The target was an immunity protein 63 domain-containing protein from Xanthomonadaceae.

Target sequence: MCDKLGHEWPLYAVPRHDGSPHVEVSGDQLSYVVTERGSEFERRTTTSQDDLLYWLTSDMVFSLAGHYELNHREAGRDFRRIMFARELELMGRINPAWRERKEAEILDILARHPYRDENEA

Starting antibody Fv, numbered sequentially along each chain: VH: EVKLVESGGGLVQPGGSLKLSCATSGFSFFRYNMYWVRQNSEKRLEWVAFIGNLGDDIFYADIVKGRFTISRDNAKNTLYLQMSRLKSEDTAMYYCTRGGFFDGDEFNPFDALVDWGQGTLVTVSA VL: DIQMTQTTSSLSASLGDRVTISCRASQDVGYYLNWYQQKPDGTVKLLIFYADYLQSGVPSRFSGSGSGTDYSLTISNLEQEDIATYFCQQTLNFPFTFGGGTKLEIL

Structure prediction before any mutation:
Amino acid sequence: MCDKLGHEWPLYAVPRHDGSPHVEVSGDQLSYVVTERGSEFERRTTTSQDDLLYWLTSDMVFSLAGHYELNHREAGRDFRRIMFARELELMGRINPAWRERKEAEILDILARHPYRDENEA
Amino acid sequence: EVKLVESGGGLVQPGGSLKLSCATSGFSFFRYNMYWVRQNSEKRLEWVAFIGNLGDDIFYADIVKGRFTISRDNAKNTLYLQMSRLKSEDTAMYYCTRGGFFDGDEFNPFDALVDWGQGTLVTVSA
Amino acid sequence: DIQMTQTTSSLSASLGDRVTISCRASQDVGYYLNWYQQKPDGTVKLLIFYADYLQSGVPSRFSGSGSGTDYSLTISNLEQEDIATYFCQQTLNFPFTFGGGTKLEIL
Repeated sequence: MCDKLGHEWPLYAVPRHDGSPHVEVSGDQLSYVVTERGSEFERRTTTSQDDLLYWLTSDMVFSLAGHYELNHREAGRDFRRIMFARELELMGRINPAWRERKEAEILDILARHPYRDENEA
Repeated sequence: EVKLVESGGGLVQPGGSLKLSCATSGFSFFRYNMYWVRQNSEKRLEWVAFIGNLGDDIFYADIVKGRFTISRDNAKNTLYLQMSRLKSEDTAMYYCTRGGFFDGDEFNPFDALVDWGQGTLVTVSA
Repeated sequence: DIQMTQTTSSLSASLGDRVTISCRASQDVGYYLNWYQQKPDGTVKLLIFYADYLQSGVPSRFSGSGSGTDYSLTISNLEQEDIATYFCQQTLNFPFTFGGGTKLEIL
């Protein structure tokens, strides 16, 4: 369940132990905050509304791409091929600059975890 | 700590109804796809139902389709299974399971059943 | 529906041994294959997903292998807590089907 971002001031919430993200606003600083196990786990702070919207949109796009991948699997191909392609497609529909940003992030992931496909047996 | 706690099982006559609940804590429920899986007396595992975190993807095993309804209440961090027109073959331990989450550095496909509850027993007997 | 077969229903081994549990799919499932451990008390844990990726927190003595229709779970250096029933599951297509399980006992 998501707050109506961009329409309401976020309330500071007690950190939840379930990893839920929330938004905090302090002056011109916007923060994407994740808390888990009773402590702050992640905080990304920016003065750019574009950054905050990108992070929130990325969460949604990730979820949609995962559902797409689950329903369009290709035997013998790394499942991330379908998922990453869908993320880029969705981001491109929303904001072409965000597609480029997402693509750079995906390439960084792949540098650490290259695709693995089933050999063409 | 991730916790999934099923409840609502019991003894019911054929044709009866039950509503199972799965209370969750320790994770961001609204981010995760959720599943029901059952295990019969022969220890065979069967996937029963799937509900997406966005609520727009719902799938059922053919043998329960039209009789069971999966739902979720993200505000209460709770998953449900409404079972109707129960049959003897529905007798099983019913598990609530959490799907995978993928964040780029660690990955679990959404179809990986990462965490399982302890189960709630449903017995359908005349 | 894709049938998953674990032909060995029960297996005995000694502490420190290496065992391999097999799983066969009725059609190519293309690495969409998970392994689960069910302890005697009924608790279930994910061990391996996508054929050979080790789930976080699972000891490295567990490993997965295989492709196409034939997959295996290998447990090296068996420990007492490895007494359990092991299930494979395909997730290429709904319904996501499970093997019949292989019960591991340690002598």

All complex structures, and the binding effects judged from them, were computed rather than measured.

## Step 1: Heavy 27, 54 and 59

Three heavy-chain substitutions, F to P at position 27, L to W at 54 and F to L at 59, were predicted to be tolerated. Heavy W54 lay against target W9 and S63, P27 reached target F41, and L59 still only grazed target N71. A lost hydrogen bond between heavy D57 and target H67 may have offset the gains. The starting sequence remained the working design.

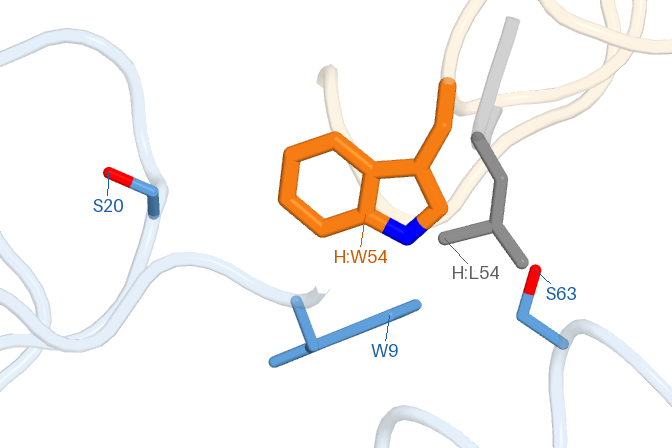
Heavy L to W at position 54 near target W9 and S63, with the old binder overlaid on the new pose (old side chain gray, new orange, target blue). Here and below, any dashes link polar atoms that lie close in one sampled model; the discussion ignores those that don't recur across predictions.

## Step 2: Light 32

Y to H at light position 32, in CDR-L1, left the ranking essentially unchanged and was not retained. Histidine preserved the contacts with target R73 and F79 and added a hydrogen bond to R73, suggesting that another polar ring could serve here.

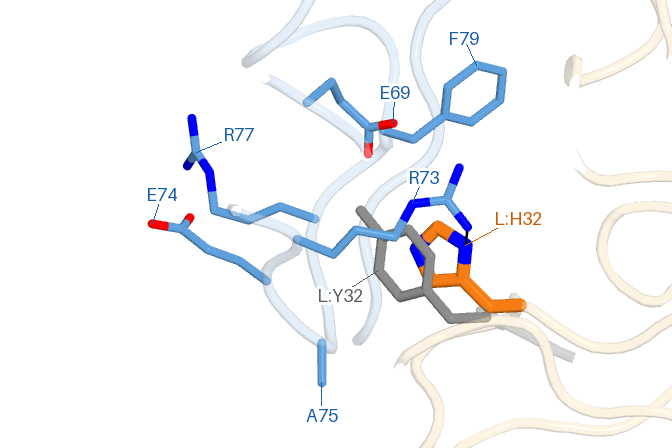
Light Y to H at position 32, beside target R73 and F79.

## Step 3: Heavy 101, 103 and 111

In CDR-H3, F to W at position 101, D to Y at 103 and D to W at 111 were together predicted to be neutral. Heavy W101 and Y103 rested on target F62, and Y103 hydrogen-bonded to target E87. Heavy W111 traded a salt bridge with target R73 for packing against R73 and F79, perhaps an even exchange. None was kept.

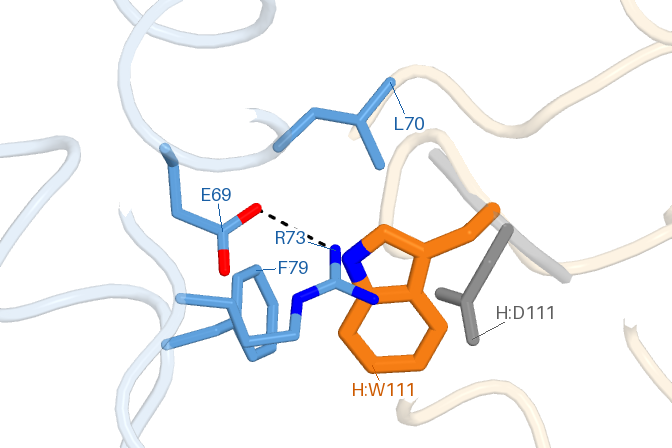
Heavy D to W at position 111 near target R73 and F79, with the old binder overlaid on the new pose.

## Step 4: Heavy 54, 110 and 111

With heavy L to F at position 54, F to H at 110 and D to N at 111, the design ranked about the same. Heavy F54 nestled among target H7, W9, S63, L64 and H67. However, heavy H110 exchanged target F62 and G66 for F79, and N111 reduced the R73 salt bridge to a hydrogen bond. The working design stood.

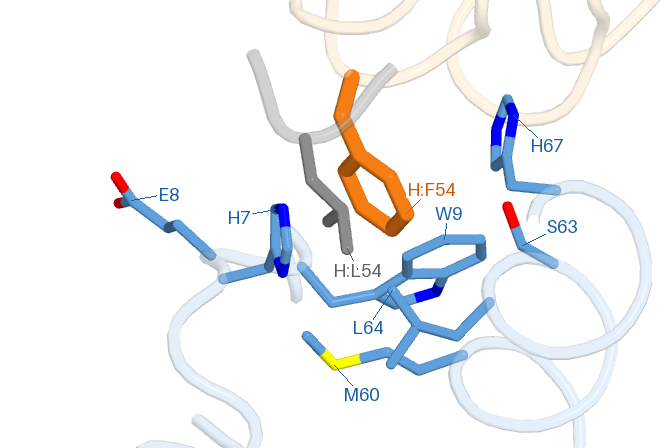
Heavy L to F at position 54, among target H7, W9, S63, L64 and H67.

## Step 5: Heavy 57 and 110, light 51

Heavy D to H at position 57, heavy F to K at 110 and light A to L at 51 were jointly predicted to be advantageous. Heavy H57 maintained the hydrogen bond to target H67, while K110 lay along target F62, G66 and L70, as lysine's long aliphatic stem allows. Light L51 only brushed target R116. Elsewhere, light Y31 settled against target A75 to R77, and light D28 lost a potentially repulsive approach to target E118. No substitution could be credited alone, and all three entered the working design.

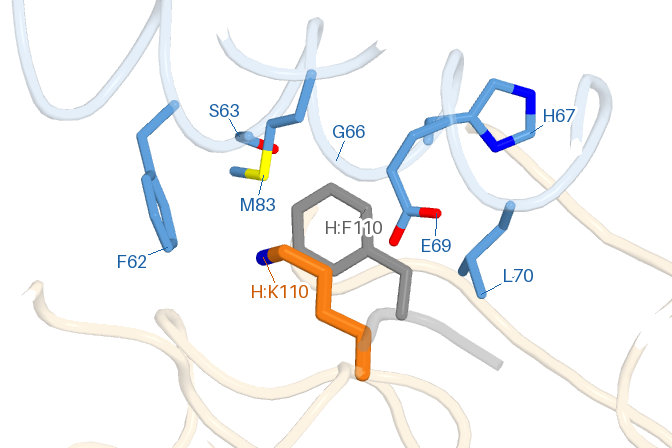
Heavy F to K at position 110, near target F62, G66 and L70.

## Step 6: Heavy 27, 54 and 101

Predicted binding held steady after heavy F to H at position 27, L to M at 54 and F to P at 101. Heavy H27 formed a backbone hydrogen bond with target E36, whereas M54 lost target W9 and P101 lost F62. New hydrogen bonds from heavy N33 and N53 to target H67 may have compensated. The set was dropped.

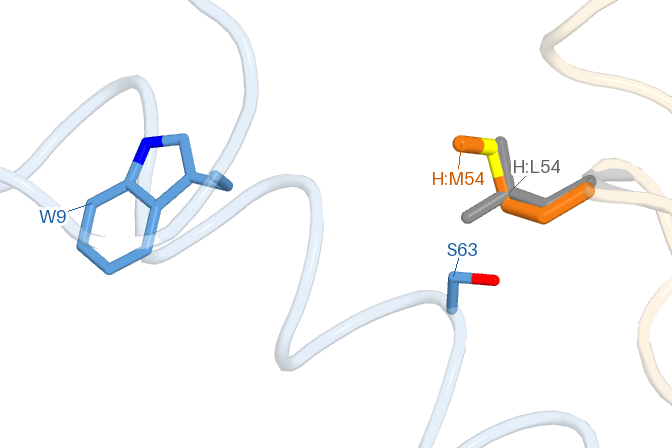
Heavy L to M at position 54, near target W9 and S63.

## Step 7: Heavy 101

On its own, heavy F to P at position 101 was predicted to be tolerated. Contact with target F62 again vanished as heavy N33 and N53 bonded to target H67. The phenyl ring therefore seemed dispensable, although proline was not adopted.

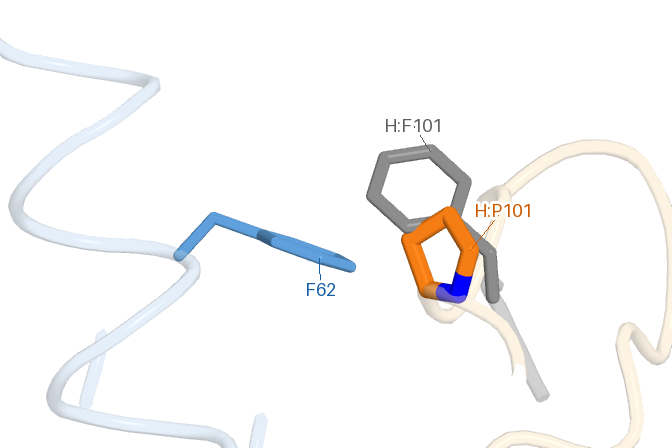
Heavy F to P at position 101, beside target F62.

## Step 8: Heavy 26, 33 and 101

Heavy G to H at position 26, N to L at 33 and F to S at 101 gave a similar rank and were set aside. The bond from heavy 26 to target E36 survived, as expected of a backbone interaction. Heavy L33 merely skimmed target H67 and L70, and S101 gave up F62.

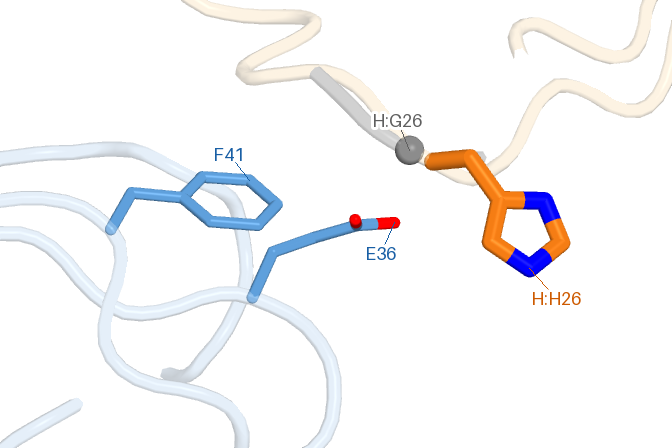
Heavy G to H at position 26, near target E36 and F41.

## Step 9: Heavy 27

F to H at heavy position 27, tested singly, made no appreciable predicted difference and was not kept. Both rings made only glancing contact with target E36 and F41, consistent with a peripheral role for this CDR-H1 position.

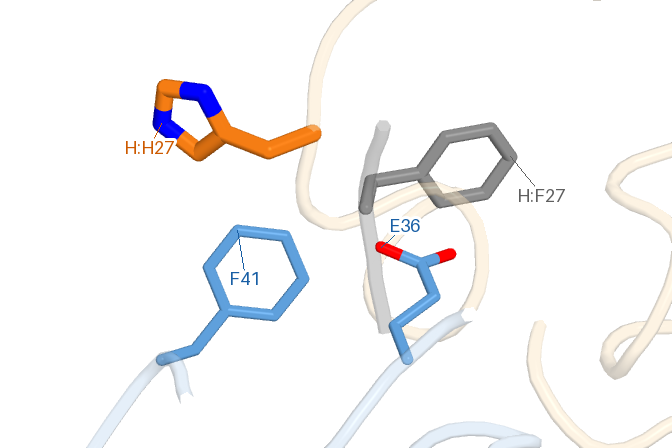
Heavy F to H at position 27, near target E36 and F41.

## Step 10: Light 32

Y to I at light position 32 was predicted to be severely damaging. In the working design, tyrosine lay against target R73, A75 and F79 and hydrogen-bonded to the backbone of R77 and F79. Isoleucine retained only R73, and neighbouring light Y31 lost its backbone bond to target A75. Given the earlier tolerance of histidine, this loop probably required a flat ring capable of hydrogen bonding. Tyrosine stayed.

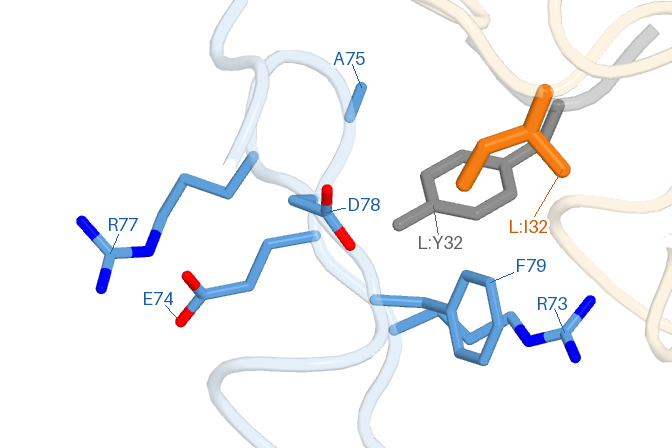
Light Y to I at position 32, near target R73, A75, R77 and F79.

## Step 11: Heavy 104 and 107, light 94

Heavy G to N at position 104, heavy F to Y at 107 and light F to G at 94 were predicted to be tolerated as a group. Heavy N104 met target I109, and Y107 shifted from target F79 to H113 while retaining R80. These contacts possibly balanced the loss of light F94 from target L70 and N71. Nothing was carried forward.

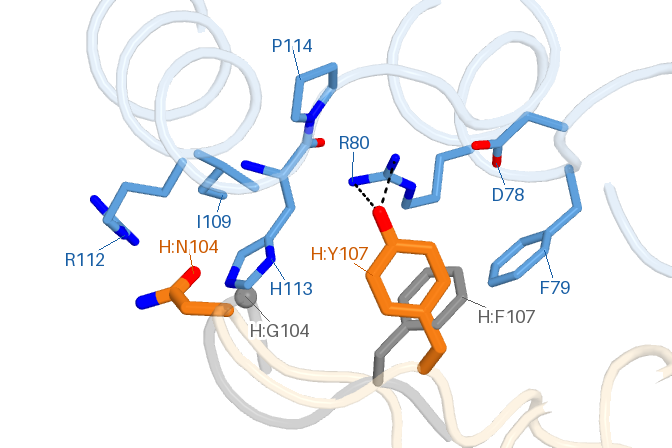
Heavy F to Y at position 107 and G to N at 104, near target R80, I109 and H113.

## Step 12: Light 91

T to Q at light position 91, in CDR-L3, ranked higher and joined the working design. Glutamine kept the backbone hydrogen bond to target R73 but lost threonine's additional bond, so local contacts did not explain the gain. It may have arisen across the interface, where heavy N33 and N53 bonded to target H67 and heavy L54 reached target L64.

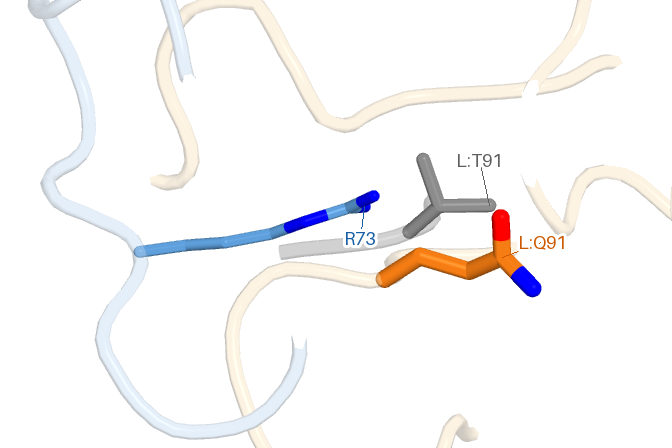
Light T to Q at position 91, beside target R73.

## Step 13: Heavy 27 and 54, light 92

Heavy F to Y at position 27, heavy L to N at 54 and light L to V at 92 scarcely moved the ranking and were discarded. Heavy Y27 remained peripheral. Heavy N54 largely withdrew from the patch around target W9 and L64, and the shorter light V92 from target R73 to A75. New contacts of heavy F30 with target V34 and E36 may have cushioned these losses.

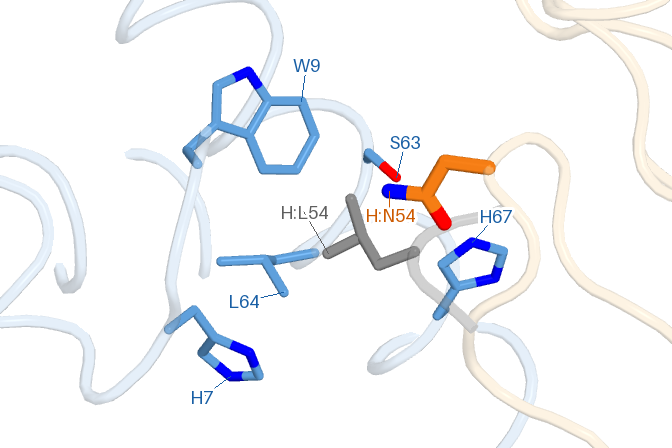
Heavy L to N at position 54, near target W9, S63, L64 and H67.

## Step 14: Heavy 110, light 31 and 94

A design with heavy K to R at position 110, light Y to K at 31 and light F to T at 94 was predicted to bind worse. Heavy R110 lost the salt bridge that lysine had by then formed with target E69, yet stayed near the positive R73. Light K31 abandoned target G76 and R77 and brought like charge close to R116, while T94 left target L70 and N71. Since removing F94 had been tolerated in step 11, the basic residues were the likelier cause. All three were rejected.

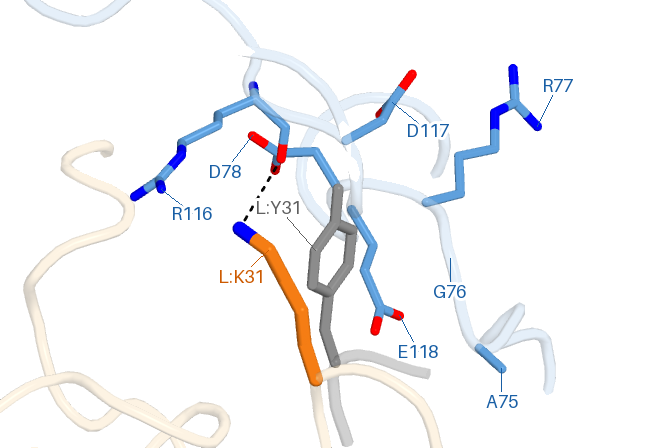
Light Y to K at position 31, near target G76, R77 and R116.

## Step 15: Heavy 27, light 30 and 91

Heavy F to L at position 27, light G to P at 30 and light Q to E at 91 ranked far lower and were not adopted. The contacts offered little explanation: heavy L27 stayed marginal, light P30 met target A75, G76 and E118, and light E91 gained a salt bridge with target R73. Proline may have strained CDR-L1, or glutamate may have been costly to desolvate. More distantly, heavy L54 lost target S63 and L64.

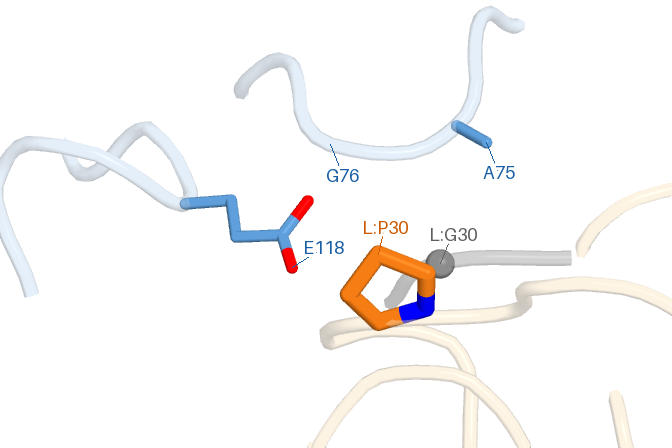
Light G to P at position 30, near target A75, G76 and E118.

## The resulting design

The best design, from step 12, carried heavy H57 and K110 with light L51 and Q91, and was predicted to bind far better than the start.

Final sequence: VH: EVKLVESGGGLVQPGGSLKLSCATSGFSFFRYNMYWVRQNSEKRLEWVAFIGNLGDHIFYADIVKGRFTISRDNAKNTLYLQMSRLKSEDTAMYYCTRGGFFDGDEFNPKDALVDWGQGTLVTVSA VL: DIQMTQTTSSLSASLGDRVTISCRASQDVGYYLNWYQQKPDGTVKLLIFYLDYLQSGVPSRFSGSGSGTDYSLTISNLEQEDIATYFCQQQLNFPFTFGGGTKLEIL

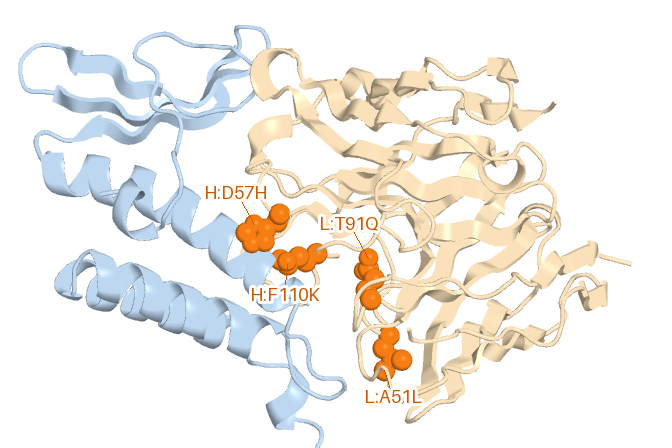
The final complex, with the target pale blue, the binder pale orange and substituted side chains as orange spheres.

The predictions favored a close fit to the target stretch from R73 to F79, with a polar ring at light 32, tyrosine at light 31 and glutamine at light 91. Along the adjoining target helix, heavy N33, N53 and H57 supplied hydrogen bonds to H67, heavy K110 paired with E69, and heavy F50 and F102 provided aromatic cover for L70 and F62. Heavy 27, 54 and 101 accepted varied side chains, and extra aromatic bulk in the heavy loops brought no clear benefit.

The clearest choice to avoid was isoleucine at light 32. Lysine at light 31, arginine at heavy 110, proline at light 30 and glutamate at light 91 were also disfavored, although only as members of combinations.